# Swapping side chains on a minibinder for a LysR family regulator

The target is a LysR family transcriptional regulator from Promicromonospora, possibly just one domain of it. Its site is a largely hydrophobic helical surface, bordered by loops and strands.

Target sequence: MASIDAGGEVVLQIEPIVTVIVIAREKSFKGAAAVLRRSPAAVSRHVEHVETELGQILFKRNHGAPGVRLTPWGTQFVFWARAFLTVLRMIYRRAGRAEPTLELLHDQTRMDVWGAQELILSARNKDQERAAKAPRLHATACPL

Starting binder, a 64-residue minibinder with three helices: MFSFEELLKRFKKKNPNPKFNEFIAEMMLFAKSFVKKTGSKSKEGKKLSRMVKKAYEKALKMMK

In silico complex, binder last:
Amino acid sequence: MASIDAGGEVVLQIEPIVTVIVIAREKSFKGAAAVLRRSPAAVSRHVEHVETELGQILFKRNHGAPGVRLTPWGTQFVFWARAFLTVLRMIYRRAGRAEPTLELLHDQTRMDVWGAQELILSARNKDQERAAKAPRLHATACPL
Amino acid sequence: MFSFEELLKRFKKKNPNPKFNEFIAEMMLFAKSFVKKTGSKSKEGKKLSRMVKKAYEKALKMMK
């Protein structure tokens, strides 16, 4: 099982890292639980485990607003972790051993049953980088 | 603009958390090494390069 080792013998399993990334995409613990097919309690436990091992808060509650969002350091963790897990997936596939959790993370078609969801994810990433106020009038999509 | 080594130096200056910085450094190194080895214009190499570029841009914004 692949893991990240950060000096001092701290080891994170893939599944908790994937959980953090999915929460960041869904902006919701409950939404991530559905995607991952796990209980909300299990999802919360994964986040607590990662934050404890890193010694770093990755999410903050939206007080007065729905959902959760990344702290600045959470954003750094998620973006670099996505790159890391993409490489790991390629290695596993070349070895003839597709890892189901990594496949779930990669497969946007399972999470985007219609084109609106892909556009929402793209707009959301641009908003967090600034200026994703594109006139992409995809009527039912909630801009984030 | 500046190298990954310079970016890590700035991370360590802004974040006194050595465990977090070591995890970030490991993920950066792993991804950078693989992008260099892939080097091709393959579909997956291009996707990885975009992800690394986006992560780098986010880090630059945070360091300003």

The site runs along the target's helical stretch from Pro72 to Ile91, with Leu54 and Gln56 nearby. Each mutant carries one or two swaps in the binder and is compared with the running best. All structures and binding effects here come from computation, not measurement.

## p.Leu48Val and p.Met51Gln

Problem: Is the binder with p.Leu48Val and p.Met51Gln predicted to bind more tightly than the starting design?

Solution: Yes, more tightly, and this mutant becomes the running best. Both swaps sit in helix 3. Leu48 lay against the target's Ala83, Thr86 and Val87, whereas the shorter valine meets Val87 and Met90. Gln51 gives up methionine's contact with the target's Arg82, keeps Ala83 and Thr86, and adds a hydrogen bond to Thr86. That polar pairing may help, though neither swap is tested alone.

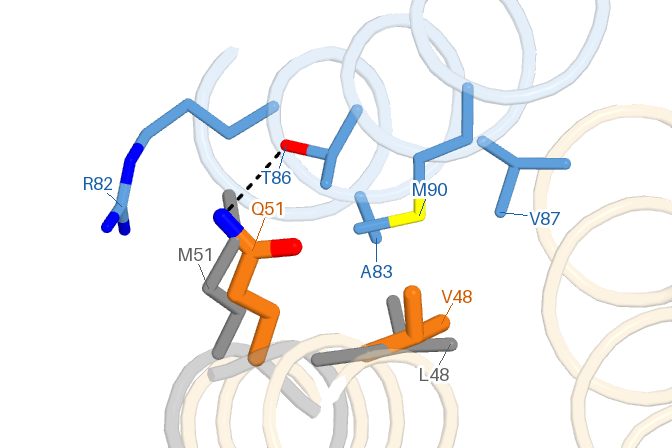
The p.Leu48Val and p.Met51Gln swaps, old side chains gray and new ones orange, with target Arg82, Ala83, Thr86, Val87 and Met90 in blue. Dashes in these pictures mark polar contacts in a single prediction; the text goes by what most predictions agree on, which may be fewer bonds.

## p.Ala59Asp

Problem: Does p.Ala59Asp leave the predicted affinity intact?

Solution: No, it drops. Ala59, in helix 3, only grazes the target's Gln76. Aspartate presses against Gln76 and hydrogen-bonds to Trp80, but the binder's Phe11, Lys14 and Met62 all lose the target's Trp73. The new bond apparently cannot repay that loss.

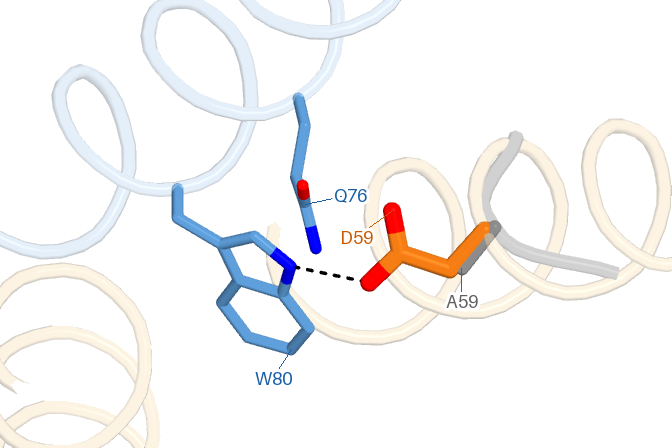
The p.Ala59Asp swap beside target Gln76 and Trp80.

## p.Asn15Leu

Problem: Does p.Asn15Leu leave modelled binding better or worse than the running best?

Solution: Far worse. Asn15, in the loop after helix 1, touches the target's Trp73 and hydrogen-bonds to its Gln56. Leucine keeps the tryptophan contact but has no polar group for the bond, and the pose shifts. The amide probably helps hold the binder in place.

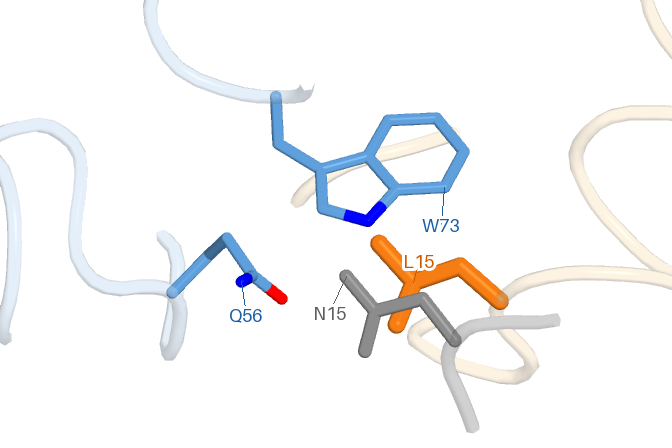
The p.Asn15Leu swap with target Gln56 and Trp73.

## p.Phe30Tyr and p.Ala59Ile

Problem: What affinity change is expected from p.Phe30Tyr with p.Ala59Ile?

Solution: A large decrease, with no reliable placement of the binder. Phe30, in helix 2, nestles among the target's Phe84, Val87, Leu88 and Ile91. A hydroxyl may suit that greasy patch poorly, or isoleucine may crowd position 59.

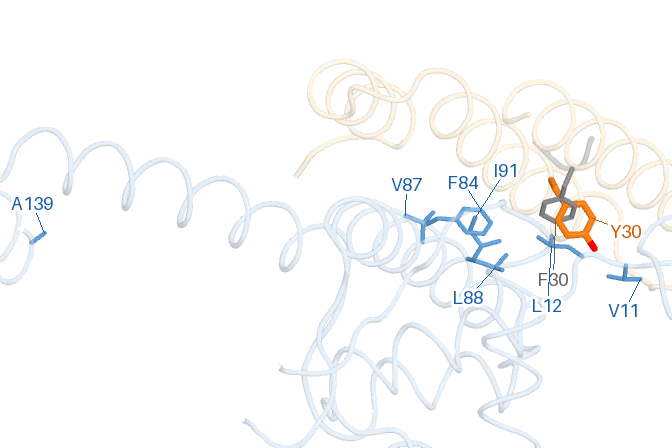
The p.Phe30Tyr swap near target Phe84, Val87, Leu88 and Ile91.

## p.Thr38His and p.Met62Glu

Problem: How would predicted binding shift if the binder took on p.Thr38His and p.Met62Glu?

Solution: It would likely weaken sharply. Position 38, in helix 2, just brushes the target's Arg94 either way. Met62, in helix 3, rests on the target's Pro72, Trp73 and Gln76, while glutamate makes only glancing contacts and misses Trp73. Losing that nonpolar cover is the likelier cause.

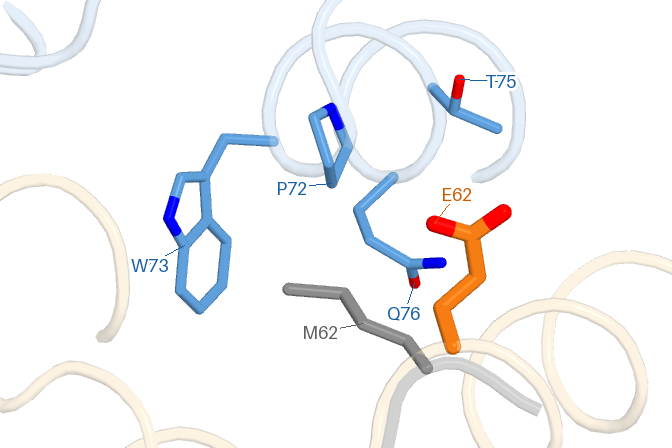
The p.Met62Glu swap with target Pro72, Trp73, Thr75 and Gln76.

## p.Ala55Met

Problem: I'm curious: is p.Ala55Met expected to hold the target more firmly than the running best does?

Solution: No, much less firmly, and the model finds no convincing complex. Ala55 brings helix 3 close to the target's Phe79 and Trp80, probably leaving no room for methionine.

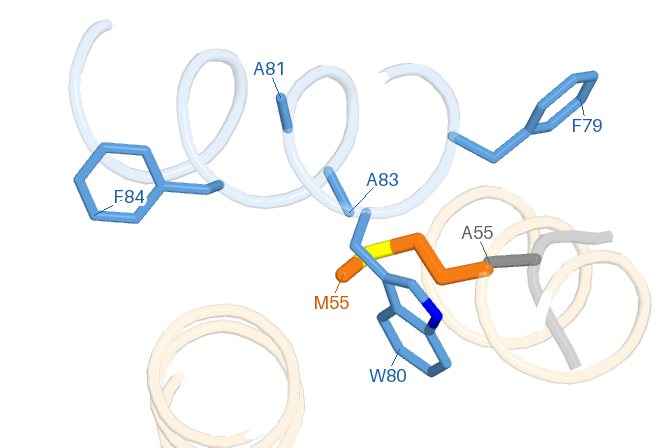
The p.Ala55Met swap near target Phe79 and Trp80.

## p.Met28Phe

Problem: Is the p.Met28Phe mutant predicted to bind more tightly than the running best?

Solution: No, far more weakly, with its pose left uncertain. Met28, in helix 2, leans on the target's Trp80. A flexible chain may fit around that ring where a rigid phenyl group cannot.

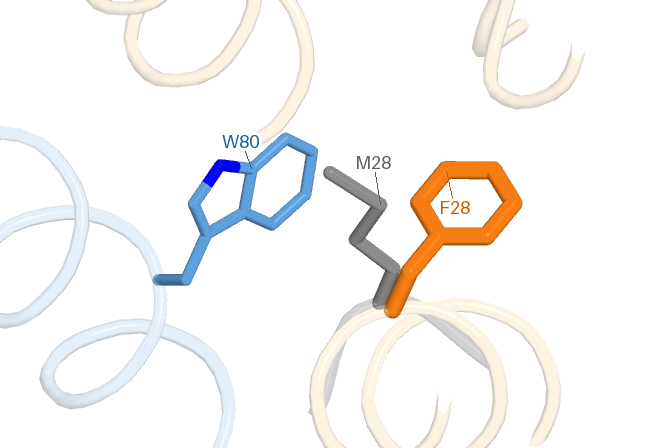
The p.Met28Phe swap beside target Trp80.

## p.Phe20Tyr and p.Phe30Ser

Problem: Does computed affinity survive p.Phe20Tyr with p.Phe30Ser?

Solution: No, it falls steeply, and no dependable pose emerges. Phe20, early in helix 2, sits among the target's Leu54, Gln56, Trp73 and Phe77. Tyrosine adds a hydroxyl there, while serine removes the ring at position 30. Either could spoil the hydrophobic fit.

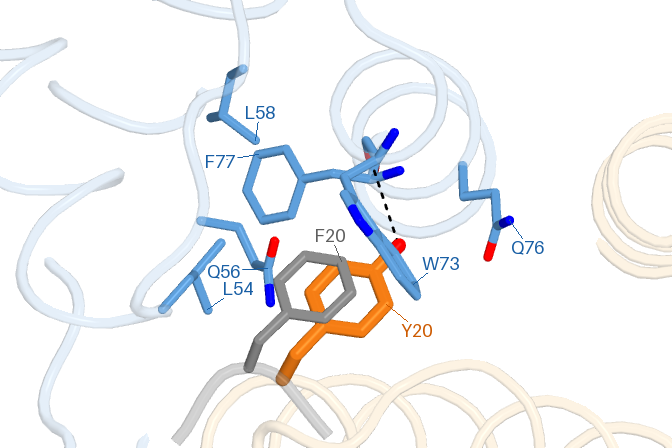
The p.Phe20Tyr swap among target Leu54, Gln56, Trp73 and Phe77.

## p.Phe23His and p.Met62Tyr

Problem: Do p.Phe23His and p.Met62Tyr make predicted binding better or worse?

Solution: Much worse. In helix 2, His23 keeps phenylalanine's contacts with the target's Val10, Leu12 and Leu54, but is more polar than these neighbours. Tyr62 retains only the target's Pro72, losing Trp73 as glutamate did. Both swaps may contribute.

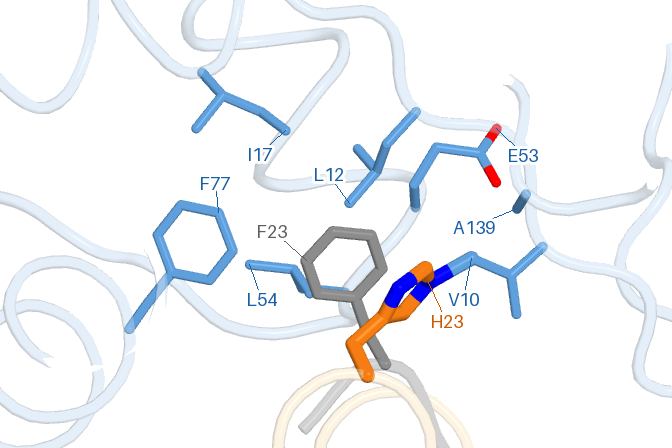
The p.Phe23His swap near target Val10, Leu12 and Leu54.

## p.Phe11Lys and p.Ala55Val

Problem: What is the expected affinity change for p.Phe11Lys with p.Ala55Val?

Solution: A large decrease, without a trustworthy bound structure. Phe11, in helix 1, lies against the target's Trp73 and Gln76. Lysine trades that ring for a charge, and valine adds branching at the snug position 55, so both are suspects.

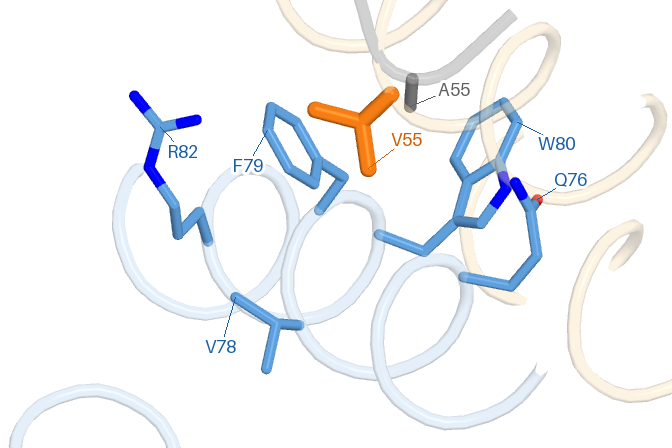
The p.Ala55Val swap near target Phe79 and Trp80.

## p.Lys37Leu

Problem: How would modelled binding respond to p.Lys37Leu?

Solution: It would probably weaken greatly, and the binder can no longer be placed with confidence. Lys37, in helix 2, merely skims the target's Pro143 and Leu144, so its contacts don't explain the result.

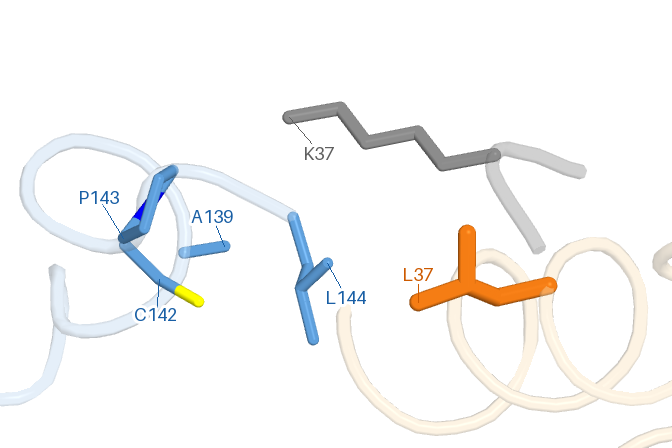
The p.Lys37Leu swap near target Pro143 and Leu144.

## p.Asn15Ser and p.Phe34Tyr

Problem: Do p.Asn15Ser and p.Phe34Tyr give a firmer predicted hold than the running best?

Solution: No, a weaker one. Serine, like leucine earlier, keeps the target's Trp73 but loses the hydrogen bond to Gln56. In helix 2, Phe34 reaches the target's Val87, Met90, Arg94 and Leu144, while tyrosine keeps only Val87. Either loss could account for the decline.

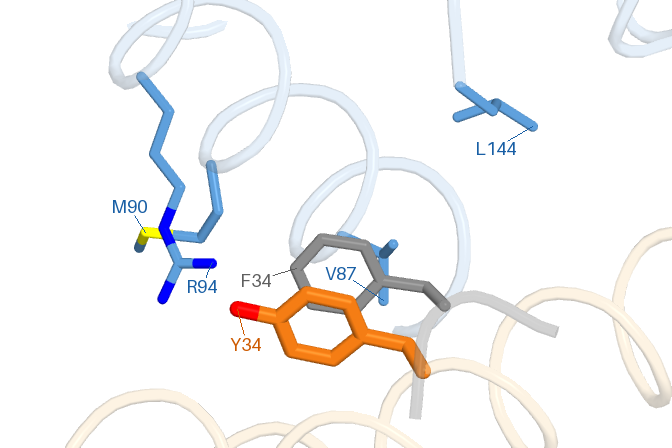
The p.Phe34Tyr swap with target Val87, Met90, Arg94 and Leu144.

## p.Phe30Leu

Problem: Is the p.Phe30Leu mutant computed to bind more tightly than the running best?

Solution: No, far more weakly, and no clear binding mode appears. Leucine is still hydrophobic, so the patch around the target's Phe84 and Val87 seems to need phenylalanine's size and flat shape as well.

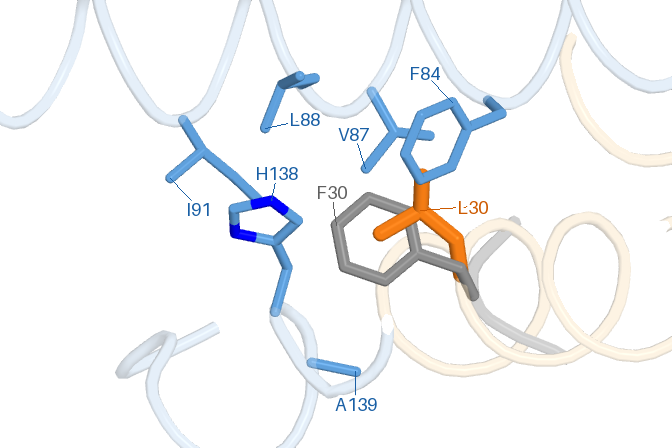
The p.Phe30Leu swap near target Phe84, Val87, Leu88 and Ile91.

## p.Phe11Tyr and p.Ala55Leu

Problem: Is predicted affinity preserved with p.Phe11Tyr and p.Ala55Leu?

Solution: No, it drops a long way, leaving the pose in doubt. Tyrosine keeps a ring at position 11, so its share is unclear. Leucine, like methionine and valine, enlarges position 55, again suggesting crowding against the target's Phe79 and Trp80.

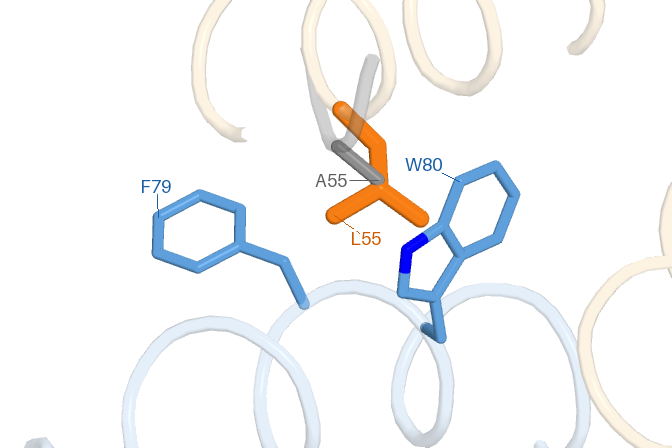
The p.Ala55Leu swap beside target Phe79 and Trp80.

## p.Lys54Ala

Problem: Is modelled binding better or worse with p.Lys54Ala?

Solution: Neither; it looks about equal, and the running best keeps its lysine. Both side chains touch the target's Phe79 from helix 3, so the long chain and its charge appear dispensable.

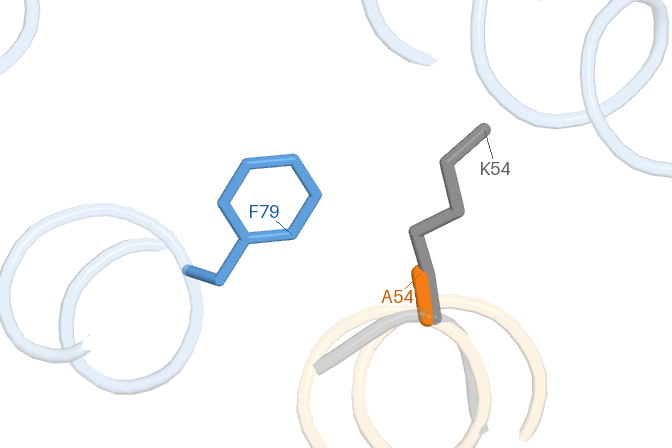
The p.Lys54Ala swap beside target Phe79.

## p.Glu22Arg and p.Phe30Tyr

Problem: What affinity change is expected for p.Glu22Arg with p.Phe30Tyr?

Solution: A large decrease. In helix 2, Arg22 removes a like-charge pairing with the target's Glu9 and meets Val10. Tyr30, however, keeps only the target's Phe84, and as the pose shifts, the binder's Phe11 and Lys14 leave Trp73. Earlier mutants point toward position 30, although arginine is not cleared.

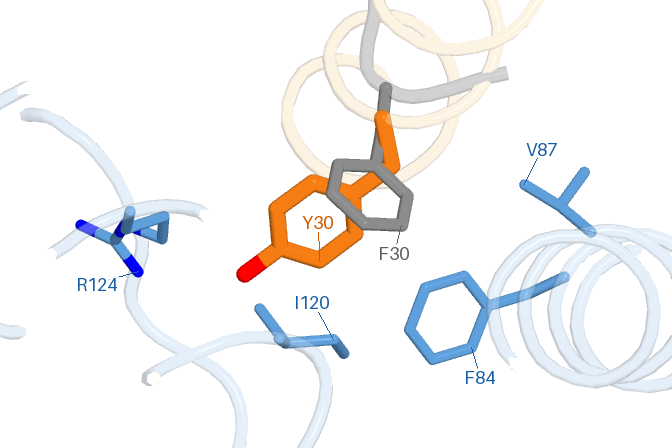
The p.Phe30Tyr swap with target Phe84 and Val87.

## p.Leu7Met and p.Met27Arg

Problem: Which way would predicted binding move with p.Leu7Met and p.Met27Arg?

Solution: It would likely weaken severely, with no credible docking. Leu7, in helix 1, hardly reaches the target's Trp80. Met27, in helix 2, is surrounded by the target's Phe77, Trp80, Ala81 and Phe84, so burying a charge there is the more plausible cause.

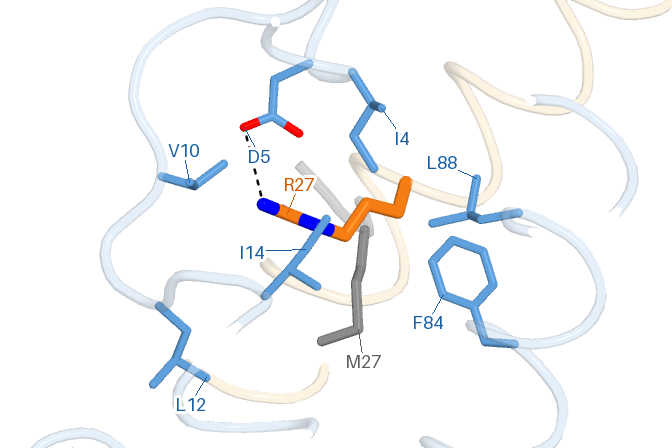
The p.Met27Arg swap near target Leu12, Phe84 and Leu88.

## p.Ile24Leu

Problem: Is p.Ile24Leu expected to leave the target bound more firmly than the running best does?

Solution: Yes, more firmly, making this mutant the new running best. Ile24, in helix 2, touches the target's Trp80. Leucine keeps that contact and also reaches Gln76. Moving the branch one carbon outward seems to improve the fit, despite a couple of contacts lost elsewhere.

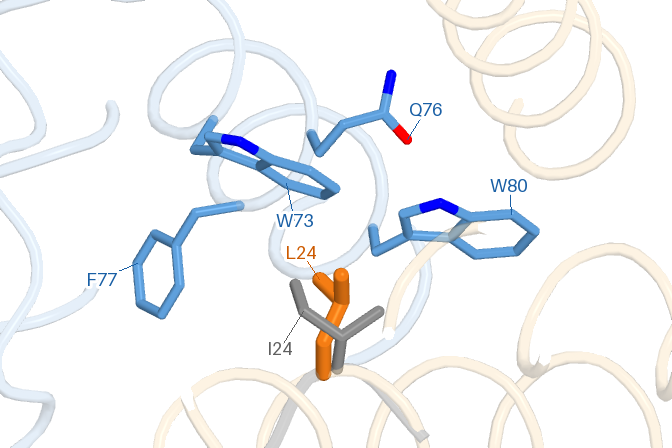
The p.Ile24Leu swap with target Trp73, Gln76, Phe77 and Trp80.

## p.Glu26Val

Problem: Is the p.Glu26Val mutant predicted to bind more tightly than the running best?

Solution: No, much more weakly. Both side chains touch the target's Ala6 from helix 2. Farther off, the binder's Asn17 loses hydrogen bonds to the target's Gln56 and Gly55 backbone, and binder Met27 loses target Phe77. Valine suits helices less well and may disturb this one.

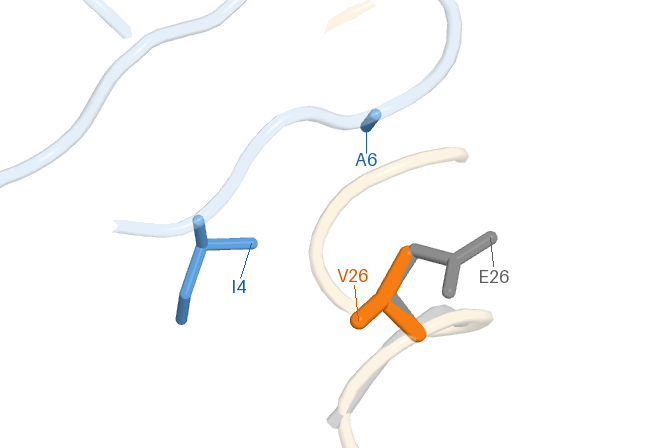
The p.Glu26Val swap near target Ile4 and Ala6.

## What this target wants

The best design overall carries p.Ile24Leu, p.Leu48Val and p.Met51Gln. It is predicted to bind far better than the start, with a confidently modelled interface.

Final binder: MFSFEELLKRFKKKNPNPKFNEFLAEMMLFAKSFVKKTGSKSKEGKKVSRQVKKAYEKALKMMK

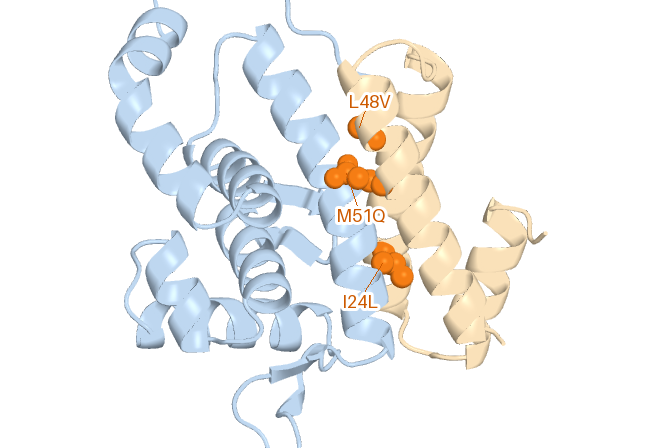
The final complex, target pale blue and binder pale orange, with the changed side chains as orange spheres.

The predictions favor a hydrophobic face on the binder's helix 2: phenylalanine at 30, methionine at 28 and leucine at 24, the last two against the target's Trp80. The binder's Phe20, Phe23, Met27 and Phe34 complete that face, and its Phe11 and Met62 cover the target's Trp73, though these positions change only in paired swaps.

Around the edges, the predictions favor the binder's Asn15 and Asn17 bonding to the target's Gln56, and the Val48 and Gln51 pair beside the target's Thr86. On the binder, they also favor alanine at 55 and 59 and retaining Glu26 and Lys37, while position 54 tolerates alanine. They argue against extra bulk near the target's Phe79 and Trp80, polar groups in the hydrophobic face, and any new contact that comes at the expense of the target's Trp73.